The target is NADP-reducing hydrogenase subunit HndB.

Target sequence (possibly one domain of the protein): MNLEELKAIRDKAQKDIQLRQKQARVKIVVGMGTSGIASGAREVLKAFVDEIANRNLVDVMVTQTGEKGLASQEPMIEVLEEGKPGVVYGNMSPEKAKKVVAEHIVNGNPVLEYVIETT

Starting nanobody, numbered sequentially rather than by an antibody scheme: EVQLVESGGGLVQAGGFLRLSCELRGSTISGYFMAWFRQAPGKEREFVAGMRVASLYEEFVKGRFTISRDNAKSTVYLQMSSLKPEDTAIYFCARSSPNGGYPFPEGVDYWGRGTQVTVSS

Backbone model:
């Protein structure tokens, strides 16, 4: 491998970092109020972060927020994509988070059986 | 020995900018959740931002801070903008294992010593 090839690898890596900083196609908002945490929101948050990392989805941002929605529907998360209505999922679990990543985030198909609201 | 070294803190006026850096020595950040926490006097240490691949932010950040990382340099950054007096705190770099309980303090493997950020009105 010559010097120009090494420079190209470095430059590509730096460009990828800059693209991550400038854009997120998808934003995931996880409710982390006291009742959400009691219902398992920490495990849901970790499952999203882990599954996104396992799939190397570089265009996703996650935000955790305080109270979100009704306790009977927690853990709750919202998926936001520019130009589309927000989709709120309730009664989430780590297994359901993996399915949302695969179907909604990767394939563009909301997981309708988990949806509790659109915004 | 594994060591997290923060830099880039200082005194700035409200509305100002800072870029914090954290270099990991003696190990790797590749594959690990890297994070920034902060602690104001008399308050508990609180999560600010973190990432493994996707960025994760606490709600109070509201788009003002950007976390990034350079795995080849074993370095994580926090670009801070629109700084407010409420952002005054010691900022700590942290690494959590993939099996740890991030973004929570009890899931952290290694803490940096912290860098002071002071935002004057």
């Amino acid at each position: 491998m010559n010097l120009e090839e090494l420079k190209a690898i470095r430059d590509k890596a730096q460009k990828d970092i800059q693209l991550r900083q400038k854009q997120a196609r998808v934003k995931i908002v996880v409710g982390m109020g006291t009742s959400g945490i009691a219902s398992g929101a920490r495990e849901v948050l970790k499952a999203f972060v882990d599954e996104i990392a396992n799939r190397n989805l570089v265009d996703v941002m996650v935000t955790q927020t305080g109270e979100k929605g009704l306790a009977s529907q927690e853990p709750m998360i919202e998926v936001l994509e520019e130009g589309k209505p927000g989709v709120v999922y309730g009664n989430m679990s780590p297994e359901k988070a993996k399915k949302v990543v695969a179907e909604h985030i990767v394939n563009g198909n909301p997981v309708l059986e988990y949806v509790i609201e659109t915004t | 020995e594994v060591q997290l070294v923060e830099s880039g803190g200082g005194l700035v006026q409200a509305g100002g900018f800072l870029r914090l850096s954290c270099e990991l020595r003696g190990s790797t950040i590749s594959g690990y959740f890297m994070a920034w926490f902060r602690q104001a006097p008399g308050k508990e240490r609180e999560f600010v931002a973190g990432m493994r691949v996707a960025s994760l932010y606490e709600e109070f950040v509201k788009g003002r801070f950007t976390i990034s990382r350079d795995n080849a340099k074993s370095t994580v950054y926090l670009q801070m903008s629109s700084l407010k007096p409420e952002d005054t705190a010691i900022y700590f770099c942290a690494r959590s294992s993939p099996n740890g309980g991030y973004p929570f303090p009890e899931g952290v493997d290694y803490w940096g010593r912290g860098t002071q950020v002071t935002v004057s009105s």

All structures and binding outcomes here are predictions from a modeled interface, not measurements.

## Candidate 1: N99G

N99G gives a worse predicted binder than the parent, meaning the best design so far, here the starting nanobody. Asn99 in the binder's CDR3 only grazes the target's Lys46, and glycine does the same. The contacts do not explain the loss, though glycine may make the loop too flexible. The mutation is dropped.

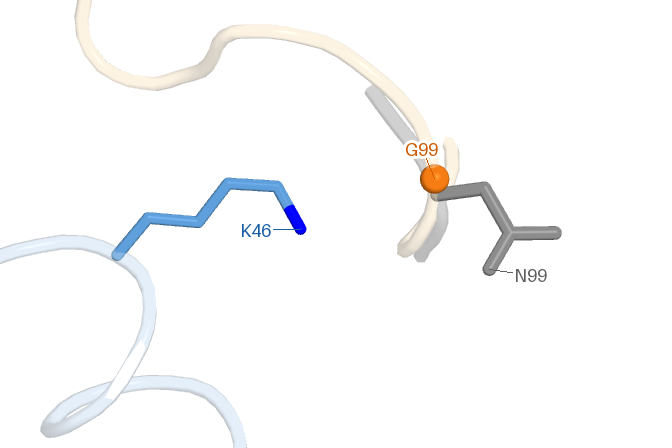
N99G beside target Lys46, with the old side chain in gray, the new one in orange and the target in blue. Here and below, any dashes link polar atoms that lie close in one sampled model; the text goes by what most predictions agree on, which may be fewer bonds.

## Candidate 2: E59A

Against the parent, E59A is predicted to be far weaker. In CDR2, Glu59 pairs its backbone with Gln64 on a target strand, lies against Thr65, and hydrogen-bonds to Thr65 and the Gly66 backbone. With alanine, the model cannot place the binder reliably. A methyl group cannot make glutamate's side-chain bonds, which may be what secures this end of the pairing.

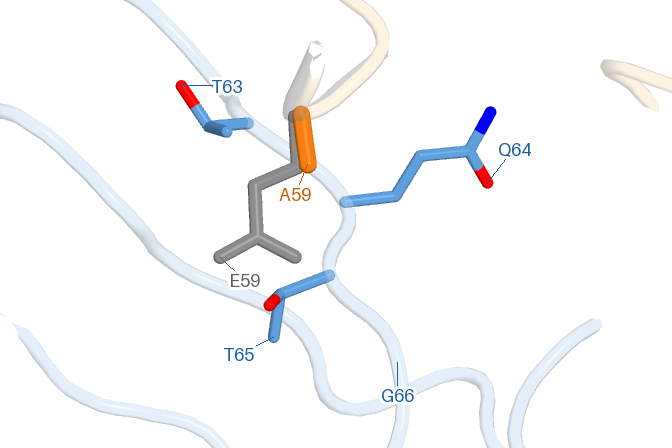
E59A with target residues Thr63 to Gly66.

## Candidate 3: S55G

In the S55G variant, the modeled interaction with the target is greatly weakened. Ser55 in CDR2 bonds backbone to backbone with the target's Val62, and the variant has no dependable bound structure. Glycine could make the same bond in principle, so its extra freedom may be unsettling the strand-like shape of this segment.

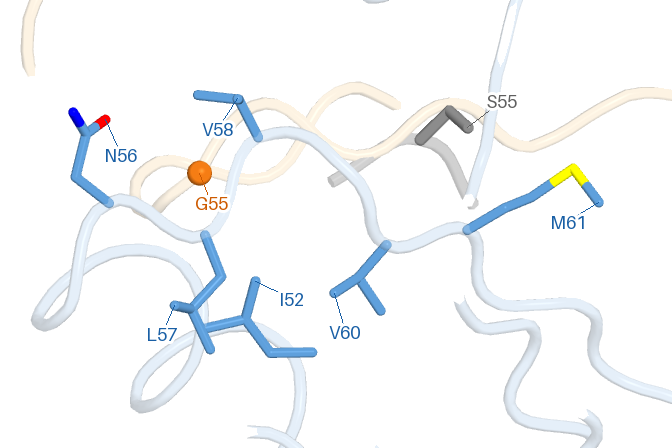
S55G near target Ile52, Val58, Val60 and Met61.

## Candidate 4: E59N

For E59N, predicted binding to the target is much lower, and no trustworthy complex emerges. Asparagine can hydrogen-bond, but it is shorter than the binder's Glu59 and uncharged. Polarity alone seems insufficient to replace the contacts with the target's Thr65 and Gly66.

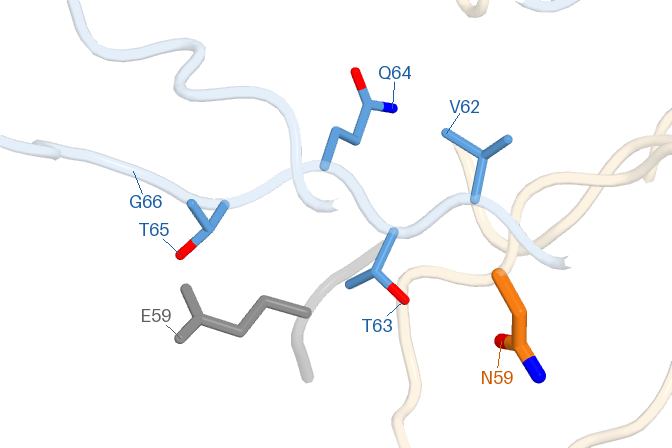
E59N with target residues Val62 to Gly66.

## Candidate 5: N99L

With N99L in place, binding is expected to be far weaker than for the parent. The binder's Asn99 has only marginal contact with the target's Lys46, yet leucine leaves the docking uncertain. Since glycine also does worse here, asparagine may be helping to shape CDR3, something the target contacts would not reveal.

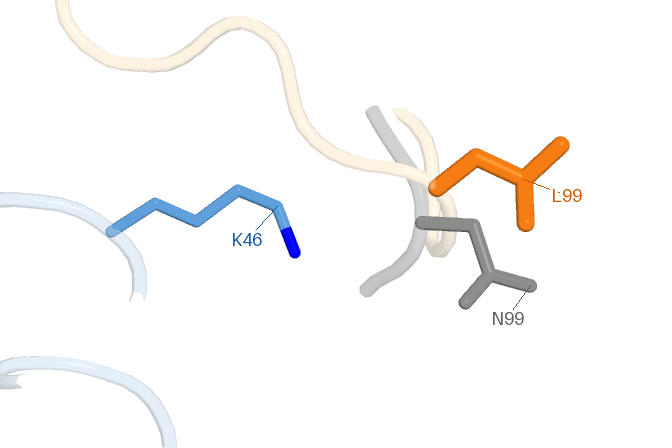
N99L beside target Lys46.

## Candidate 6: P98L

With P98L, computed binding comes out far weaker than for the parent. Pro98 in CDR3 merely brushes the target's Lys46, but the leucine variant settles into no convincing position. Proline's ring restricts the backbone, so the likely cost is a less well organized loop.

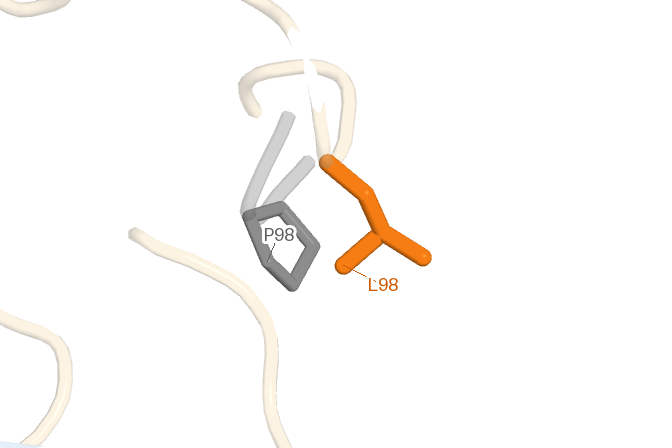
P98L, with no target residue close enough to be drawn.

## Candidate 7: G101Y

G101Y yields a better predicted binder. Gly101 in CDR3 has no consistent contact with the target, whereas tyrosine rests against Arg42, Glu43 and Lys46 on a target helix. These charged residues have aliphatic stems that an aromatic ring can cover while their tips stay in water, which plausibly accounts for the gain.

Elsewhere, the backbones of the binder's Gly100 and Phe65 gain hydrogen bonds to the target's Lys46 and Gln21, respectively, and the binder's Pro103 meets target Gln64. This candidate becomes the parent.

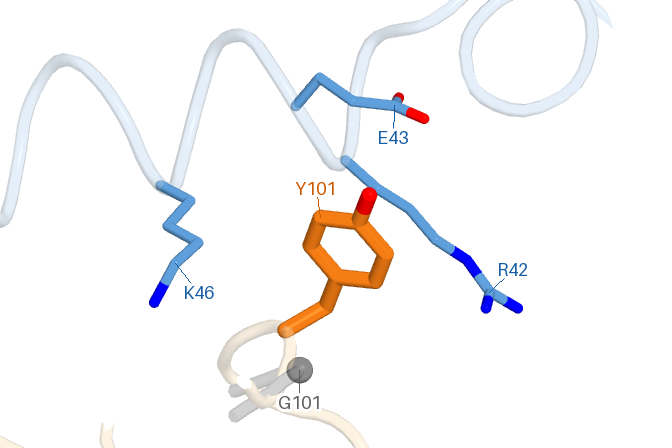
G101Y with target Arg42, Glu43 and Lys46.

## Candidate 8: Y102F

Compared with the new parent, Y102F is predicted to be far weaker. Tyr102 in CDR3 lies across the target's Lys46, Val49 and Asp50 and hydrogen-bonds to Asp50. Phenylalanine lacks only the hydroxyl, yet the binder can no longer be placed with confidence. That points to the Asp50 bond as an important anchor.

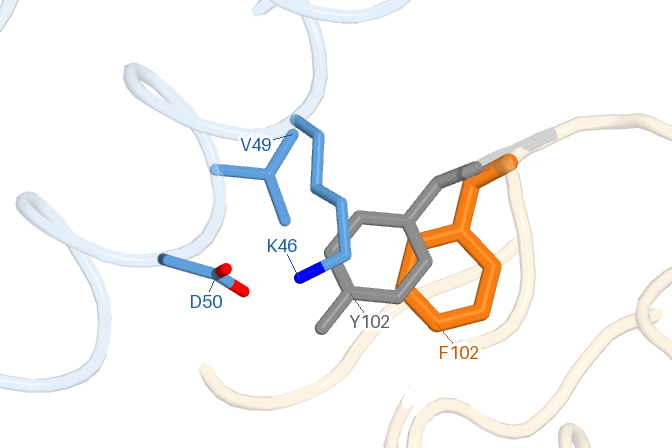
Y102F with target Lys46, Val49 and Asp50.

## Candidate 9: L56T

In the L56T variant, the predicted interaction is severely weakened, with no reliable complex. Leu56 in CDR2 sits against Leu45 of the target's helix and Val62 and Thr63 of its strand. Threonine is shorter and more polar, so it probably underfills this largely hydrophobic spot.

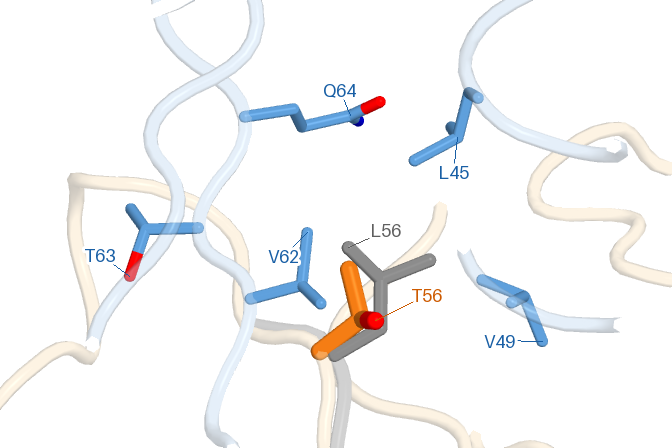
L56T among target Leu45, Val49, Val62 and Thr63.

## Candidate 10: P98Y

For P98Y, modeled binding is much lower. In the current parent, the backbone of the binder's Pro98 hydrogen-bonds to the target's Lys46. Tyrosine, like leucine earlier, leaves the binding mode unresolved. Both results fit a need for proline's constraint on the loop, though both replacements also add bulk.

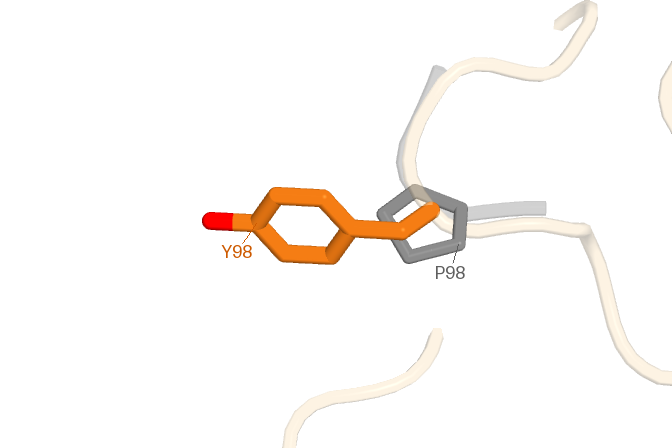
P98Y, with no target residue near enough to appear.

## Candidate 11: Y57G

With Y57G in place, binding is predicted to be far weaker than for the parent. Tyr57 is central to the CDR2 strand pairing: its backbone bonds to the target's Val62 and Gln64, and it leans on Met61. The glycine variant finds no credible docking. It removes the ring and loosens the backbone, and either could matter.

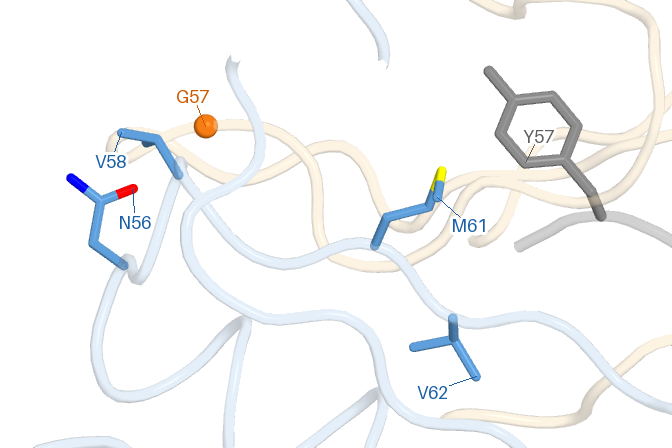
Y57G near target Val58, Met61 and Val62.

## Candidate 12: Y57D

With Y57D, expected binding comes out far weaker than for the parent, and the bound structure is again uncertain. Aspartate is a poor strand former, and its charge makes it an unsuitable neighbor for the target's Met61. Together with the glycine result, this suggests that binder position 57 needs a large side chain that is comfortable in a strand.

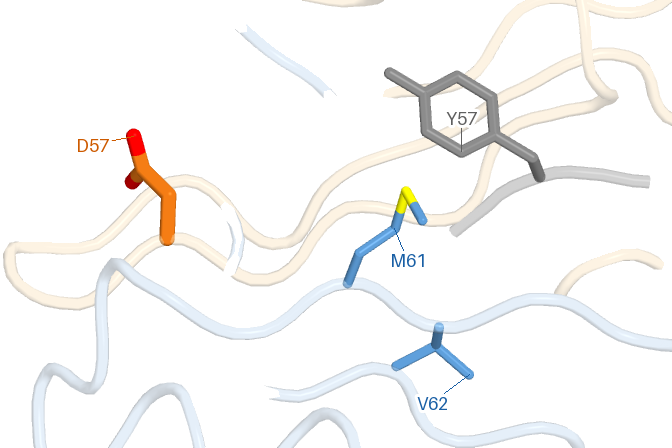
Y57D with target Met61 and Val62.

## Candidate 13: F104R

F104R makes a far worse predicted binder. Phe104 in CDR3 nestles against the target's Met32, Ile37 and Arg42, while the arginine variant cannot be docked convincingly. The mutation probably puts a positive charge on a greasy patch, next to a target residue of like charge.

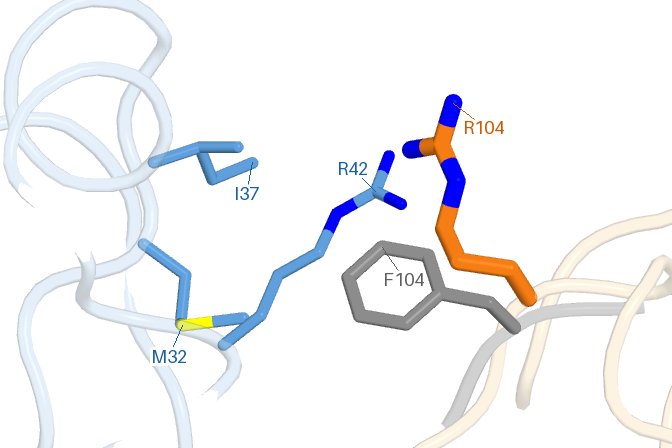
F104R with target Met32, Ile37 and Arg42.

## Candidate 14: G100D

Relative to the parent, G100D is computed to be far weaker. Gly100 in CDR3 hydrogen-bonds through its backbone to the target's Lys46. An acid near a lysine might seem attractive, but the model reaches no firm placement. The loop may depend on a backbone turn that glycine adopts more easily than other residues.

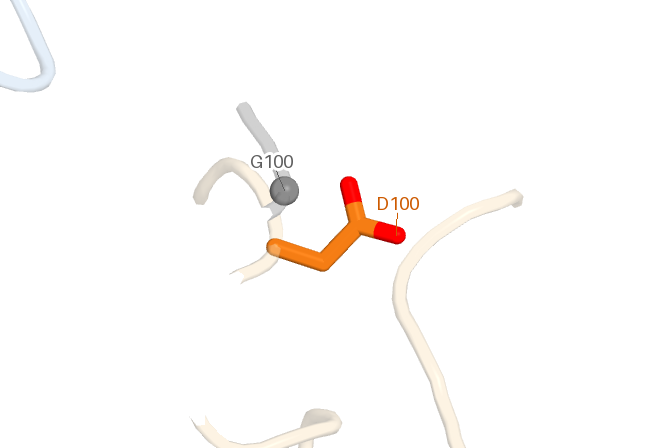
G100D, with no target residue within drawing range.

## Candidate 15: S55R

In the S55R variant, the predicted interaction with the target is strengthened. Arginine keeps the backbone bond that the binder's Ser55 makes with target Val62. It also extends to Gln21 on a target helix, lying against it and hydrogen-bonding to its backbone. The long side chain appears to add a foothold without disturbing the strand pairing.

The binder's Ala54 gains contact with target Ile52. Meanwhile, binder Phe65 loses its bond to target Gln21, and binder Thr66 and Pro103 lose contact with target Ile17 and Leu45, respectively. This candidate becomes the parent, carrying G101Y and S55R.

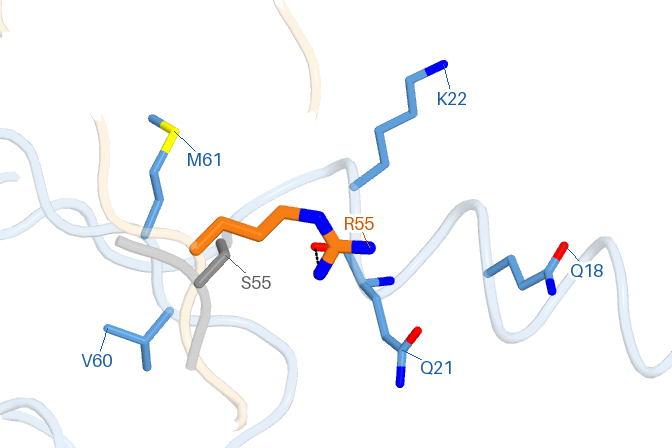
S55R near target Gln18, Gln21 and Lys22.

## Candidate 16: V53I

For V53I, predicted binding is much lower. Val53 in CDR2 fits against the target's Ala53, Asn56 and Val58, where a helix gives way to a loop. Isoleucine keeps the Ala53 and Val58 contacts, loses Asn56 and gains a backbone hydrogen bond to target Gln21. The extra carbon may shift CDR2 in a tight space, but the contacts do not account for so large a drop.

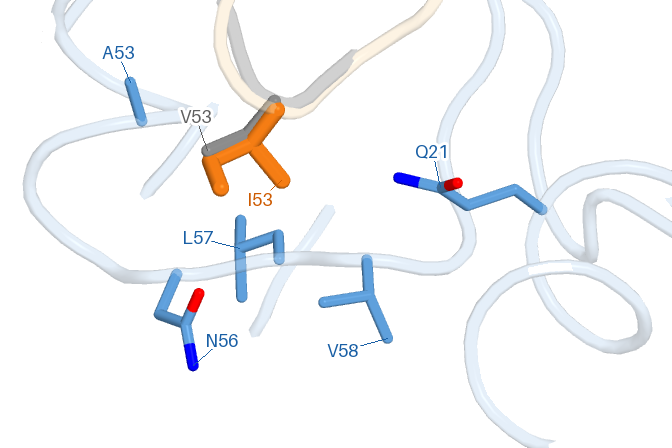
V53I with target Gln21, Ala53, Asn56 and Val58.

## Candidate 17: E59Y

With E59Y in place, modeled binding is far weaker than for the parent. The binder's Glu59 still pairs with the target's Gln64 backbone and both touches and hydrogen-bonds to Thr65. Tyrosine gives no dependable complex. With small and large replacements both faring badly, glutamate's particular reach and carboxylate seem to matter.

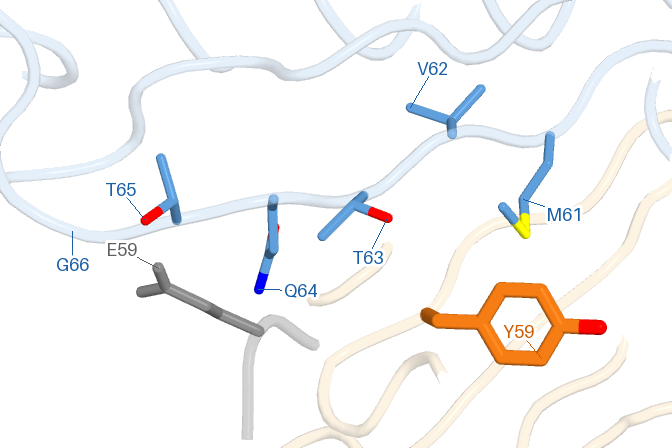
E59Y along target residues Met61 to Gly66.

## Candidate 18: E59N

With E59N, now tried on a parent carrying G101Y and S55R, predicted binding comes out weaker. This time a bound structure is available. The binder's Asn59 only skims the target's Thr63 and Gln64, without glutamate's backbone pairing or its Thr65 contacts. The binder's Arg55 also loses its hold on target Gln21, suggesting that position 59 helps seat the rest of CDR2. Glu59 stays.

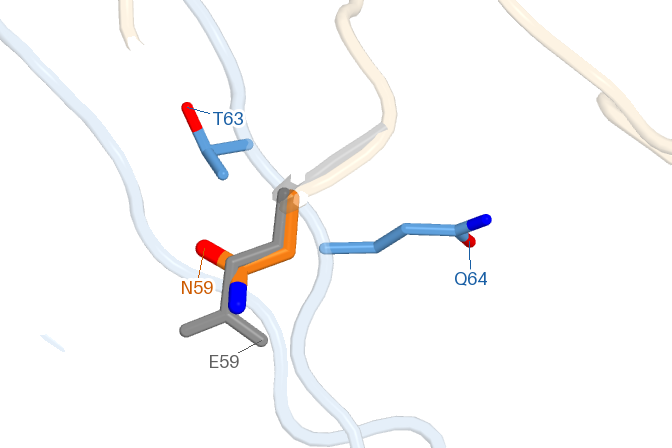
E59N beside target Thr63 and Gln64.

## Candidate 19: P103A

P103A produces a better predicted binder. Pro103 in CDR3 rests on the target's Gln64, whereas alanine makes only light contact with Gln64 and Leu45. The binder's Tyr101 also stops lying against target Lys46. These contact changes do not explain the gain, though removing the ring may let the neighboring aromatic residues settle more comfortably. The mutation is kept.

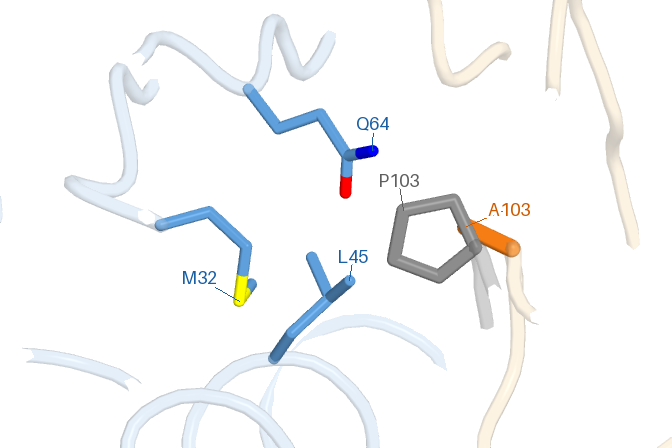
P103A with target Met32, Leu45 and Gln64.

## The resulting design

The best design overall is candidate 19, which combines S55R, G101Y and P103A. It is predicted to bind far better than the starting nanobody, and its interface is modeled with confidence.

Final sequence: EVQLVESGGGLVQAGGFLRLSCELRGSTISGYFMAWFRQAPGKEREFVAGMRVARLYEEFVKGRFTISRDNAKSTVYLQMSSLKPEDTAIYFCARSSPNGYYAFPEGVDYWGRGTQVTVSS

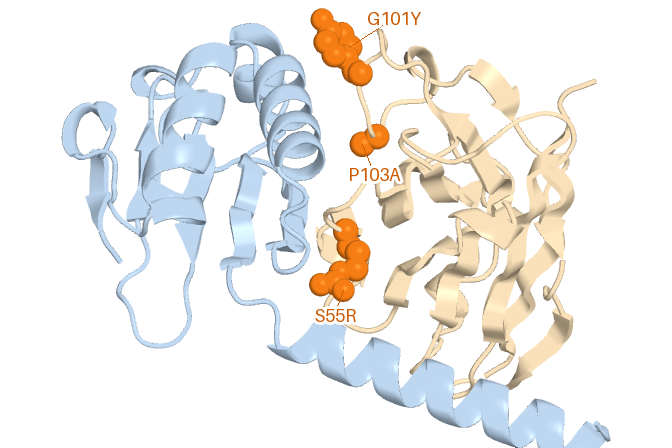
The whole final complex, with the target in pale blue, the binder in pale orange and the side chains that differ from the start as orange spheres.

## What the target wants

The predictions favor a CDR2 that pairs backbone to backbone with the target strand at Val62 and Gln64. On the binder, this works best with hydrophobic Leu56 against target Leu45 and Val62, aromatic Tyr57 against Met61, and Glu59 bonding to Thr65. At binder position 55, a long arginine that reaches target Gln21 is preferred to serine, and at position 53 valine is preferred to the larger isoleucine. The binder's Arg52 forms a salt bridge with target Asp50 and its Glu58 bonds to target Gln64, but neither was varied.

In CDR3, the predictions favor aromatic side chains along the target's helical face: Tyr101 against Arg42 and Glu43, with a hydrogen bond to Glu43 in the final model; Tyr102 with its hydroxyl available to Asp50; and Phe104 on the patch formed by Met32, Ile37 and Arg42. The binder's Pro98, Asn99 and Gly100 are best retained, probably because they shape the loop that bonds to target Lys46, while position 103 does better with alanine than proline.

The predictions argue against glycine in the paired part of CDR2, a short polar residue at binder position 56, aspartate at 57 or 100, arginine at 104, and loss of the Tyr102 hydroxyl. They also disfavor every replacement tried for Glu59.